# Designing an antibody Fv against DsbD

A tryptophan sits in a loop of the thiol:disulfide interchange protein DsbD, just before a pair of closely spaced cysteines. Its broad indole ring offers an antibody both a packing surface and a hydrogen-bond donor.

Target sequence: MIGDIWGLRLWSALGVAFFGWAFITSLQAKRGWMRVVQIILLAAALVSVRPLQDWAFGATHTAQTQTHLNFTQIKTVDELNQALVEAKGKSVMLDLYADWCVACKEFEKYTFSDPQVQKALADTVLLQANVTANDAQDVALLKHLNVLGLPTILFFDGQGQEHPQARVTGFMDAETFSAHLRDRQP

Starting Fv: VH: DVQLVESGGGLVQPGGSRKLSCAASGFVFENVEMHWVRQAPEKGLEWVAYISFDGSEKYYADTVKGRFTISRDNPKNTLFLQMTSLRSEDTAMYYCARGPPPLFFGGNLMYVWGAGTTVTVSS VL: DIQLTQSPASLAVSLGQRVTISCRASESVIYDGRNALQWYQQKPGQPPKLLIYAASYRMSGVPARFSGSGSGTDFSLNIHPVEEDDIAMYFCQQSYTNLLTFGGGTKLEIK

A model of the two together, with the target as the first chain:
């Protein structure tokens, strides 16, 4: 019955909410021994999340190897155009990335690591342009694509035509990004 | 190659002036923020000054405010630090450092550094 | 100005051990949901090198044995396992305000 699954998730969620609220409330205390109480409340909150985590992620506990998406690196407009031609009727996703871009790292950590996102991209040609250097080729590529900031993810159809309305600017979590990919037609 | 090369250091008398240069290559200089950071002998790092990509914003550490001026010549890919009223405590290795483009996240990061140039203020 | 207090000022450890360097800010450095806190390594005779930004994100090419953690006012740089190449000064730096500051530095030596 749904009660077993959702019951455990609900109890864990209520526990995290209660101990989290109690911890926040205890932050208003100014007495020194209340710091010990704060630590205990935080620990209780963390323990309360364990059944949800263990059950949702640990009980499906396969040795889930974190697989990484394998991006083909491009640098220049010409390389992008060649990659679009070579995609031969497949959809293309271009990820614009820099080493100093926090939201780009958040995409890697929270979104591109998700199995549903990876499954949705299984038939998509994955390209990445690393613009960390900010050299003339990087600037030319960004100007060619009319990219104003990072992160920006572009989508091209099987004929190599970009769908600008499908661009992703800013971070998207895995659920939102998966939905975005489903709404985008190959 | 992305490179920053400082020059213009040397020995100077207290109360004197000196202008440091930082030559940039391998990237589009006019798109990035720049910094000066100094390190006195056997001491830690001290941020000195910041300049925005177009030179419209400048910030200085309190220790140098009113005495040092940061500037840039974007056509020549060169950053400058004009130092006046020099004191013995200004003796340091001076580094220029590059931040990311201001249109992207990561402003005020210093992820490309030059090798530095030494200024010694001594009578 | 935001003051950054690093501890310890120096330490010596054996190869393969864990090192934790702490950095405490005089006020929270959370800007727009992110920690404006960086870690730099400076090997003898070299300019500083950025290791970690936003408290926990490694620059490309930085070994996974370096990790950063913490939020708000309390931050740590962790090195495990320590290798001989890690002999250096380590500095934290905040970018929450336009008046950037560095911590006082931590000297790491190998016994």
């Amino acid at each position: 019955m749904i009660g077993d699954i959702w019951g455990l998730r609900l109890w864990s969620a209520l526990g995290v909410a209660f101990f989290g609220w109690a911890f926040i409330t205890s932050l208003q205390a100014k007495r020194g021994w209340m710091r010990v109480v704060q630590i205990i409340l935080l620990a209780a909150a963390l323990v309360s999340v364990r059944p949800l985590q263990d059950w949702a992620f640990g009980a499906t506990h396969t040795a889930q190897t974190q697989t990484h998406l394998n991006f083909t690196q491009i640098k220049t407009v010409d390389e992008l155009n060649q990659a679009l031609v070579e995609a031969k009727g497949k959809s293309v996703m271009l990820d614009l990335y820099a080493d100093w871009c926090v939201a780009c790292k958040e995409f890697e950590k929270y979104t591109f690591s998700d199995p549903q996102v990876q499954k949705a991209l299984a038939d998509t040609v994955l390209l990445q342009a690393n613009v960390t250097a900010n050299d003339a080729q990087d600037v030319a590529l960004l100007k060619h694509l009319n990219v104003l900031g990072l992160p920006t993810i572009l989508f091209f159809d099987g004929q190599g035509q970009e769908h600008p309305q499908a661009r992703v600017t800013g971070f998207m979590d895995a659920e939102t990004f998966s939905a975005h990919l489903r709404d985008r037609q190959p | 190659d992305v490179q920053l090369v400082e020059s213009g250091g040397g020995l100077v008398q207290p109360g004197g002036s000196r202008k440091l240069s930082c030559a940039a290559s391998g990237f589009v200089f006019e798109n990035v923020e720049m910094h000066w950071v100094r390190q006195a002998p056997e001491k830690g790092l001290e941020w000195v000054a910041y300049i925005s990509f177009d030179g419209s914003e400048k910030y200085y550490a309190d220790t140098v405010k009113g005495r040092f001026t940061i500037s840039r010549d974007n056509p020549k890919n060169t950053l400058f630090l004009q130092m006046t009223s020099l004191r013995s405590e200004d003796t340091a290795m001076y580094y220029c450092a590059r931040g990311p483009p201001p249109l992207f996240f990561g402003g005020n990061l210093m992820y490309v550094w030059g090798a530095g140039t030494t200024v010694t203020v001594s009578s | 100005d935001i003051q950054l207090t690093q501890s310890p000022a120096s330490l010596a450890v054996s190869l393969g051990q864990r090192v934790t360097i702490s950095c405490r800010a005089s006020e929270s450095v959370i800007y727009d949901g992110r920690n404006a806190l960086q870690w730099y390594q400076q090997k003898p005779g070299q300019p500083p090198k950025l290791l970690i930004y936003a408290a926990s994100y490694r620059m490309s090419g930085v070994p996974a044995r370096f990790s950063g953690s913490g939020s708000g006012t309390d931050f740590s740089l962790n090195i495990h396992p320590v290798e001989e190449d890690d002999i250096a000064m380590y500095f934290c730096q905040q970018s929450y305000t336009n008046l950037l500051t560095f911590g006082g530095g931590t000297k790491l030596e190998i016994k």

Every structure and outcome here was predicted by computer, and none was tested experimentally. Numbering is sequential along each chain. Antibody residues carry VH or VL, and unprefixed residues belong to the target.

Initially, CDR-H3 surrounded that tryptophan, W100, while CDR-H1 met N134 and the light chain lay along D99 to E106. Each candidate was compared with the parent sequence, the best design up to that point.

## 1. VH F27V/N31D/Y111F

This candidate was predicted to bind better and became the parent sequence. In CDR-H1, VH V27 packed against N134 and VH D31 hydrogen-bonded to it, where their predecessors had only grazed the target. In CDR-H3, VH Y111F gave up hydrogen bonds to W100 and the T132 backbone but packed against both residues. Better engagement of N134 may have outweighed those losses, though no mutation was tested alone.

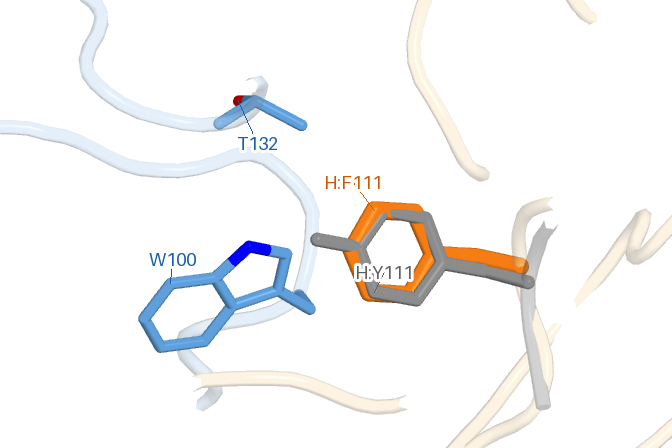
VH Y111F beside W100 and T132, with the old side chain gray, the new one orange and target residues blue. Throughout, dashed lines are the polar contacts of just the one model drawn; only those that persist from model to model count as bonds in the text.

## 2. VL M59F

VL M59F was predicted to be harmless but no help, and was not kept. The CDR-L2 methionine had touched D99, and phenylalanine reached W100 too. However, the pose shifted and VL Y53 lost a hydrogen bond to the C101 backbone, perhaps cancelling the gain.

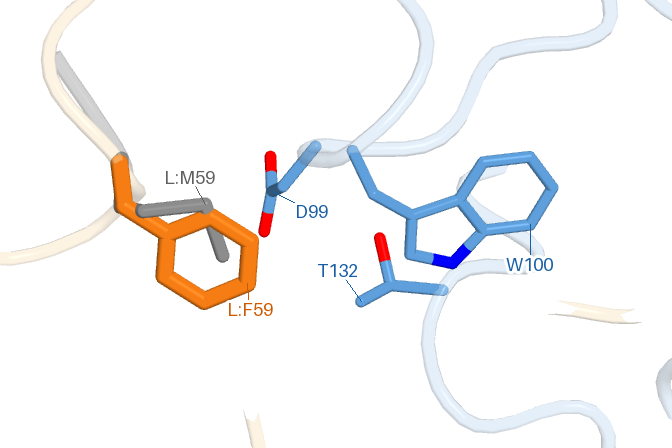
VL M59F with D99, W100 and T132.

## 3. VH D31E/F111L and VL Y57S

Predicted binding was far worse, and no reliable complex emerged. In the parent sequence, VH D31 had bonded to N134, VH F111 had packed on W100 and T132, and VL Y57 had covered V102 and K105. Lengthening the acid and removing aromatic rings could each have spoiled the fit.

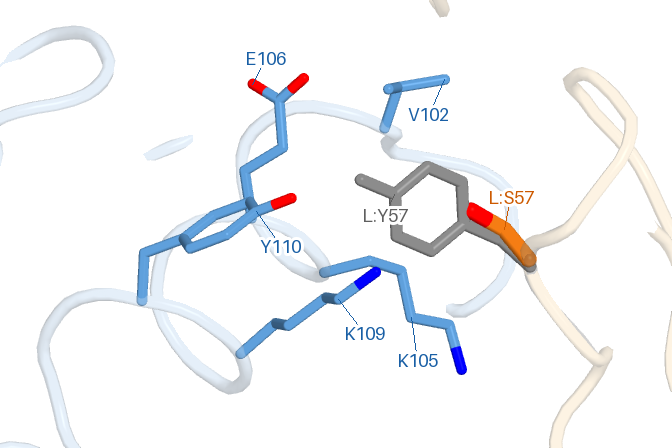
VL Y57S overlaid on the earlier pose, with V102, K105, E106, K109 and Y110.

## 4. VH L103Q and VL M59F

This pair was predicted to bind better and was carried forward. VL F59 again reached W100, and VH F105 now packed there too. Since VL M59F alone had made no difference, VH L103Q apparently mattered, by itself or in combination. Its own contacts did not explain why: leucine had brushed L148 and G149, and glutamine merely brushed L148.

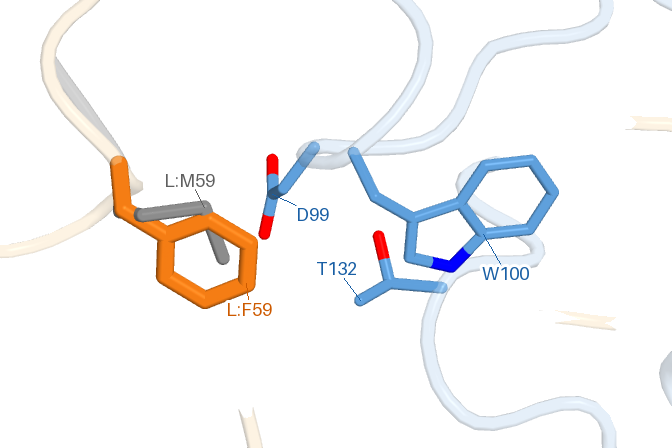
VL M59F in this candidate, with D99, W100 and T132.

## 5. VL S60A

The Fv was predicted to bind about as well with VL S60A, and the parent sequence stayed. Alanine still packed against D99 but lacked serine's hydrogen bond, and VH F105 came off W100. That bond seemed dispensable, perhaps because water can satisfy an exposed carboxylate.

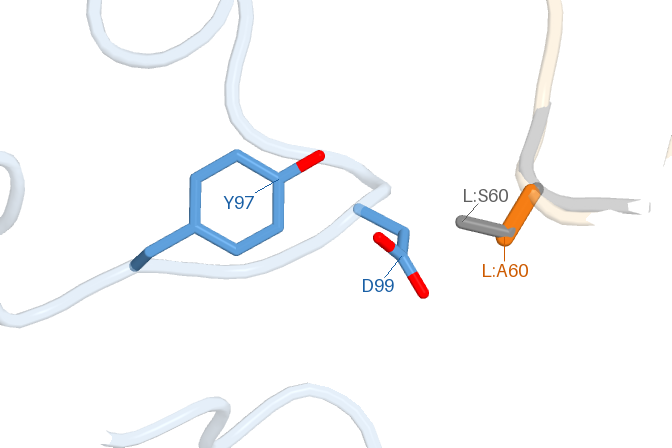
VL S60A near Y97 and D99.

## 6. VH F105P

Proline here was predicted to be harmless, though it was not adopted. Phenylalanine had packed on W100, whereas proline only skimmed W100, C101 and L150, and VH F104 lost contact with L148. The ring at this CDR-H3 position probably contributed little.

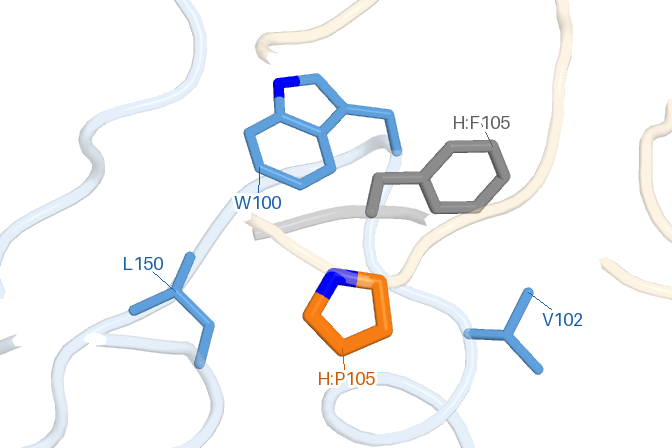
VH F105P with W100, V102 and L150.

## 7. VH F104V and VL Y53W/A54L

Together these were predicted to be very harmful. VH F104 had spanned W100, L142 and L148 to L150, but valine reached only W100. In the framework, VL Y53W lost the hydrogen bond to the D99 backbone and the packing on D99 and K105. VL L54 added packing on V102. Uncovering the hydrophobic patch was a plausible cause, as was crowding from the larger VL residues.

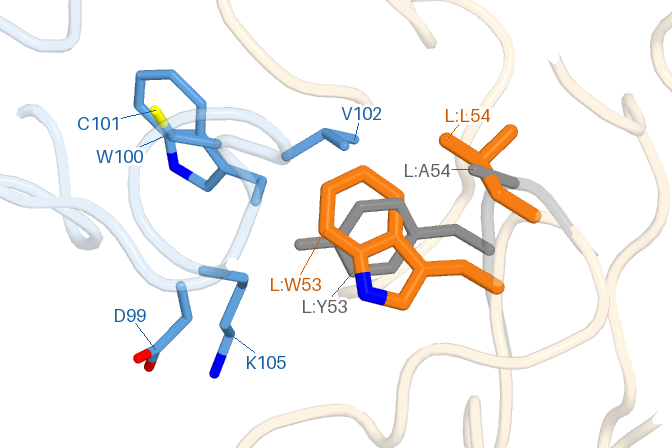
VL Y53W/A54L against D99, W100, C101, V102 and K105.

## 8. VL R34N

This mutation left predicted binding essentially unchanged and was set aside. The CDR-L1 arginine had packed on V102 and formed a salt bridge with E106, while asparagine only grazed V102. Surface salt bridges often barely repay the cost of shedding water, which may have applied here.

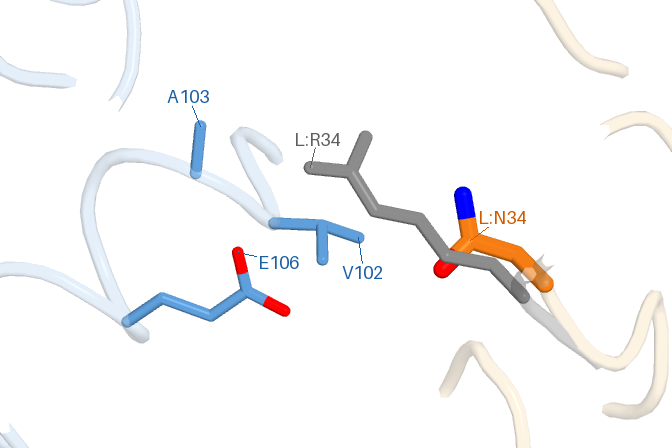
VL R34N near V102, A103 and E106.

## 9. VH V32Y/R98M

The candidate was predicted to bind far worse, with no trustworthy pose. VH V32 had lain lightly against N134, and VH R98 had hydrogen-bonded to the A133 backbone. Methionine's side chain cannot donate that bond, and tyrosine may have been too bulky, but the effects could not be separated.

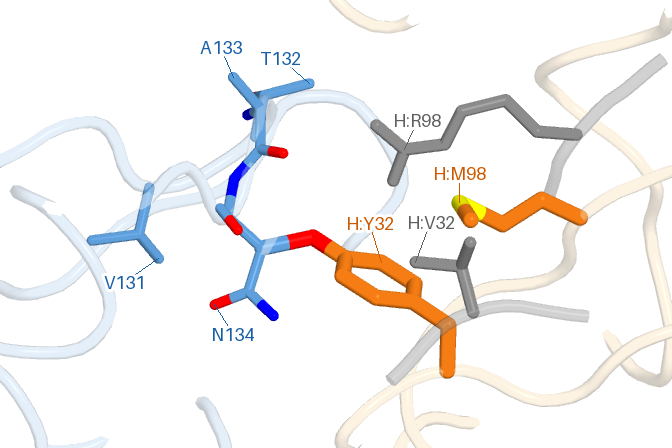
VH V32Y/R98M beside V131, T132, A133 and N134.

## 10. VL A55G/Y96L

These mutations were predicted to be harmless, with no gain to carry forward. Neither position, in CDR-L2 and CDR-L3 respectively, touched the target consistently before or after, which probably explained the tolerance.

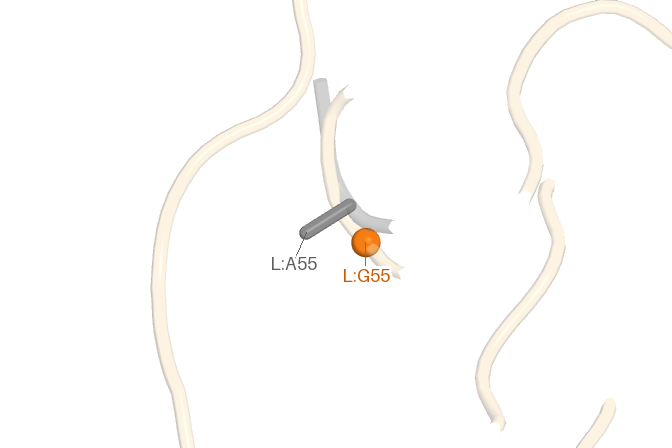
VL A55G, with no target residue close enough to draw.

## 11. VH F111N and VL R58Y

Predicted binding became much worse, and the complex could not be placed reliably. VH F111 had packed on W100, a job poorly suited to small, polar asparagine. VL R58 had bonded to K105 through its own backbone, which tyrosine could in principle also do. Suspicion therefore leaned toward VH F111N, without proof.

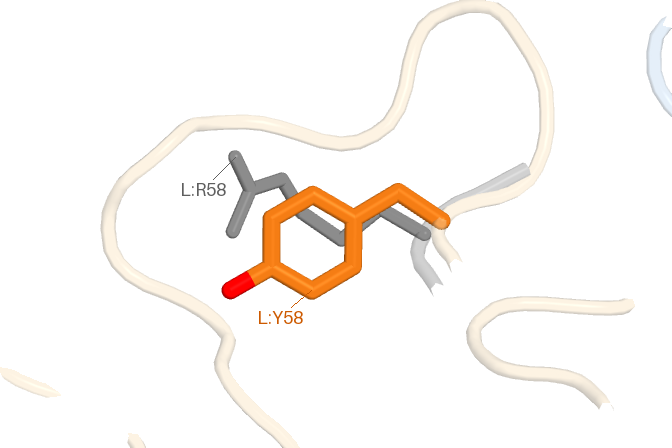
VL R58Y overlaid on the earlier pose, with no target residue close enough to draw.

## 12. VH F105W and VL F59H

This combination was predicted to bind worse. VH W105 kept the W100 contact and added V102, but VL H59 lost phenylalanine's packing on D99 and W100, only brushing D99 and K105. Histidine may have been too polar there, or tryptophan too large for its loop.

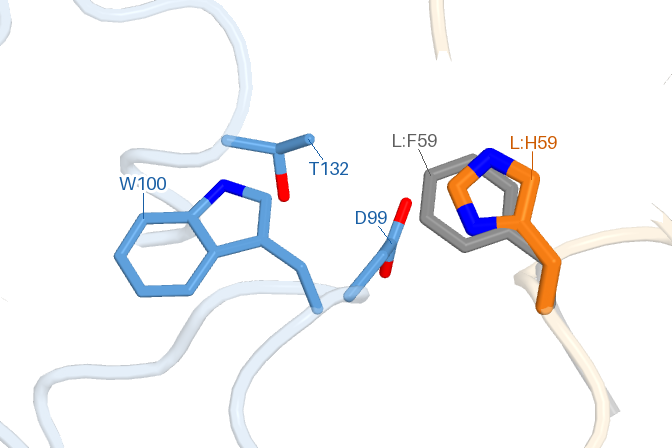
VL F59H with D99, W100 and T132.

## 13. VH G106E

VH G106E was predicted to be helpful and entered the parent sequence. Neither glycine nor glutamate made lasting contact with the target, so contacts offered no explanation. Replacing a flexible glycine might have steadied CDR-H3.

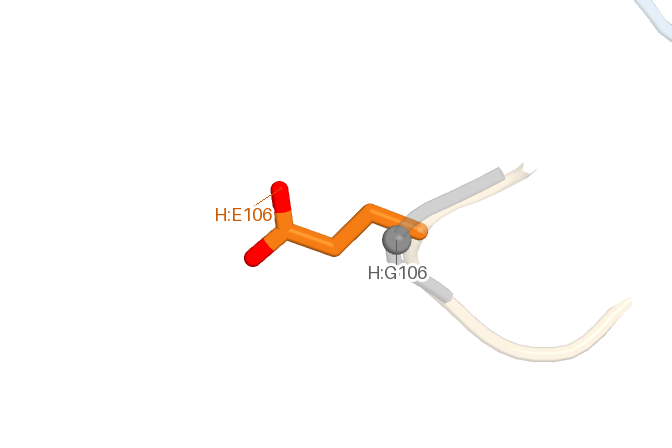
VH G106E, with no target residue close enough to draw.

## 14. VH P101I and VL F59L/S60V

These changes were predicted to be strongly harmful. VH I101 kept proline's contacts with W100 and N134, but both VL L59 and the unchanged VH L109 lost W100. VL V60 bonded to D99 through its backbone in place of serine's hydroxyl. Removing proline may have loosened CDR-H3 around the indole, although no mutation was isolated.

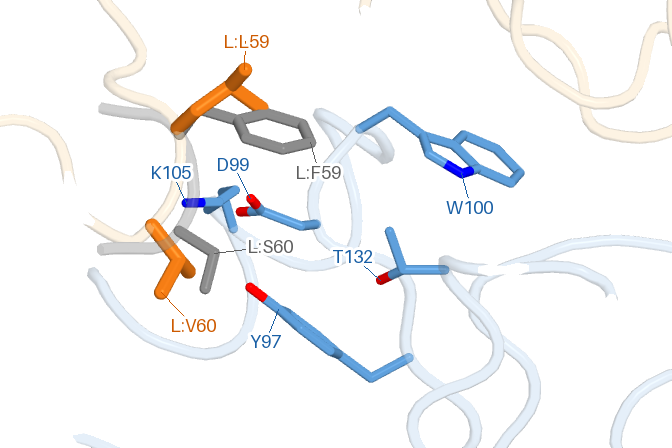
VL F59L/S60V with Y97, D99, W100, K105 and T132.

## 15. VH R98Y

With tyrosine at the base of CDR-H3, the Fv was predicted to bind worse. Arginine had hydrogen-bonded to the A133 backbone, whereas tyrosine scarcely touched that residue. Together with candidate 9, this suggested that the position needed arginine's long, flexible hydrogen-bond donor.

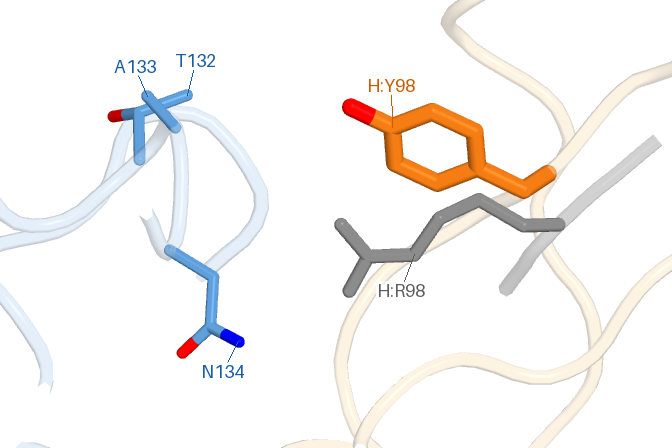
VH R98Y beside T132, A133 and N134.

## What this target wants

Candidate 13 was the best overall, carrying VH F27V/N31D/L103Q/G106E/Y111F and VL M59F. It was predicted to bind far better than the starting Fv, with a confidently modelled interface.

Final Fv: VH: DVQLVESGGGLVQPGGSRKLSCAASGVVFEDVEMHWVRQAPEKGLEWVAYISFDGSEKYYADTVKGRFTISRDNPKNTLFLQMTSLRSEDTAMYYCARGPPPQFFEGNLMFVWGAGTTVTVSS VL: DIQLTQSPASLAVSLGQRVTISCRASESVIYDGRNALQWYQQKPGQPPKLLIYAASYRFSGVPARFSGSGSGTDFSLNIHPVEEDDIAMYFCQQSYTNLLTFGGGTKLEIK

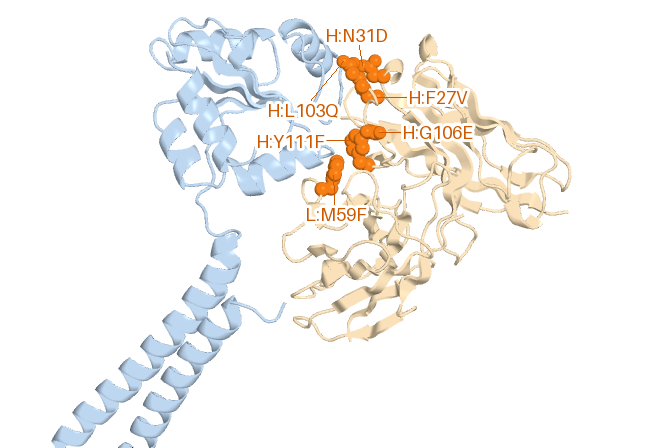
The final complex, with the target pale blue, the Fv pale orange and mutated side chains as orange spheres.

The predictions favored a nonpolar enclosure for W100, built from VH P100, P101, L109 and an aromatic ring at VH 111, with VH F104 extending toward L142 and L148. The T132 to N134 loop suited arginine at VH 98, alongside a small hydrophobe at VH 27 and aspartate at VH 31. Tyrosines at VL 53 and 57 covered V102 and K105. Polar VH Q103 and E106 were favored despite little or no contact, while the VL R34 salt bridge, VL S60 hydroxyl and VH F105 ring each appeared optional.

The clearest single change to avoid was replacing VH R98. The predictions also disfavored shrinking VH F104, VH F111 or VL Y57, enlarging VL Y53 and removing VH P101, though those warnings came only from combined mutations.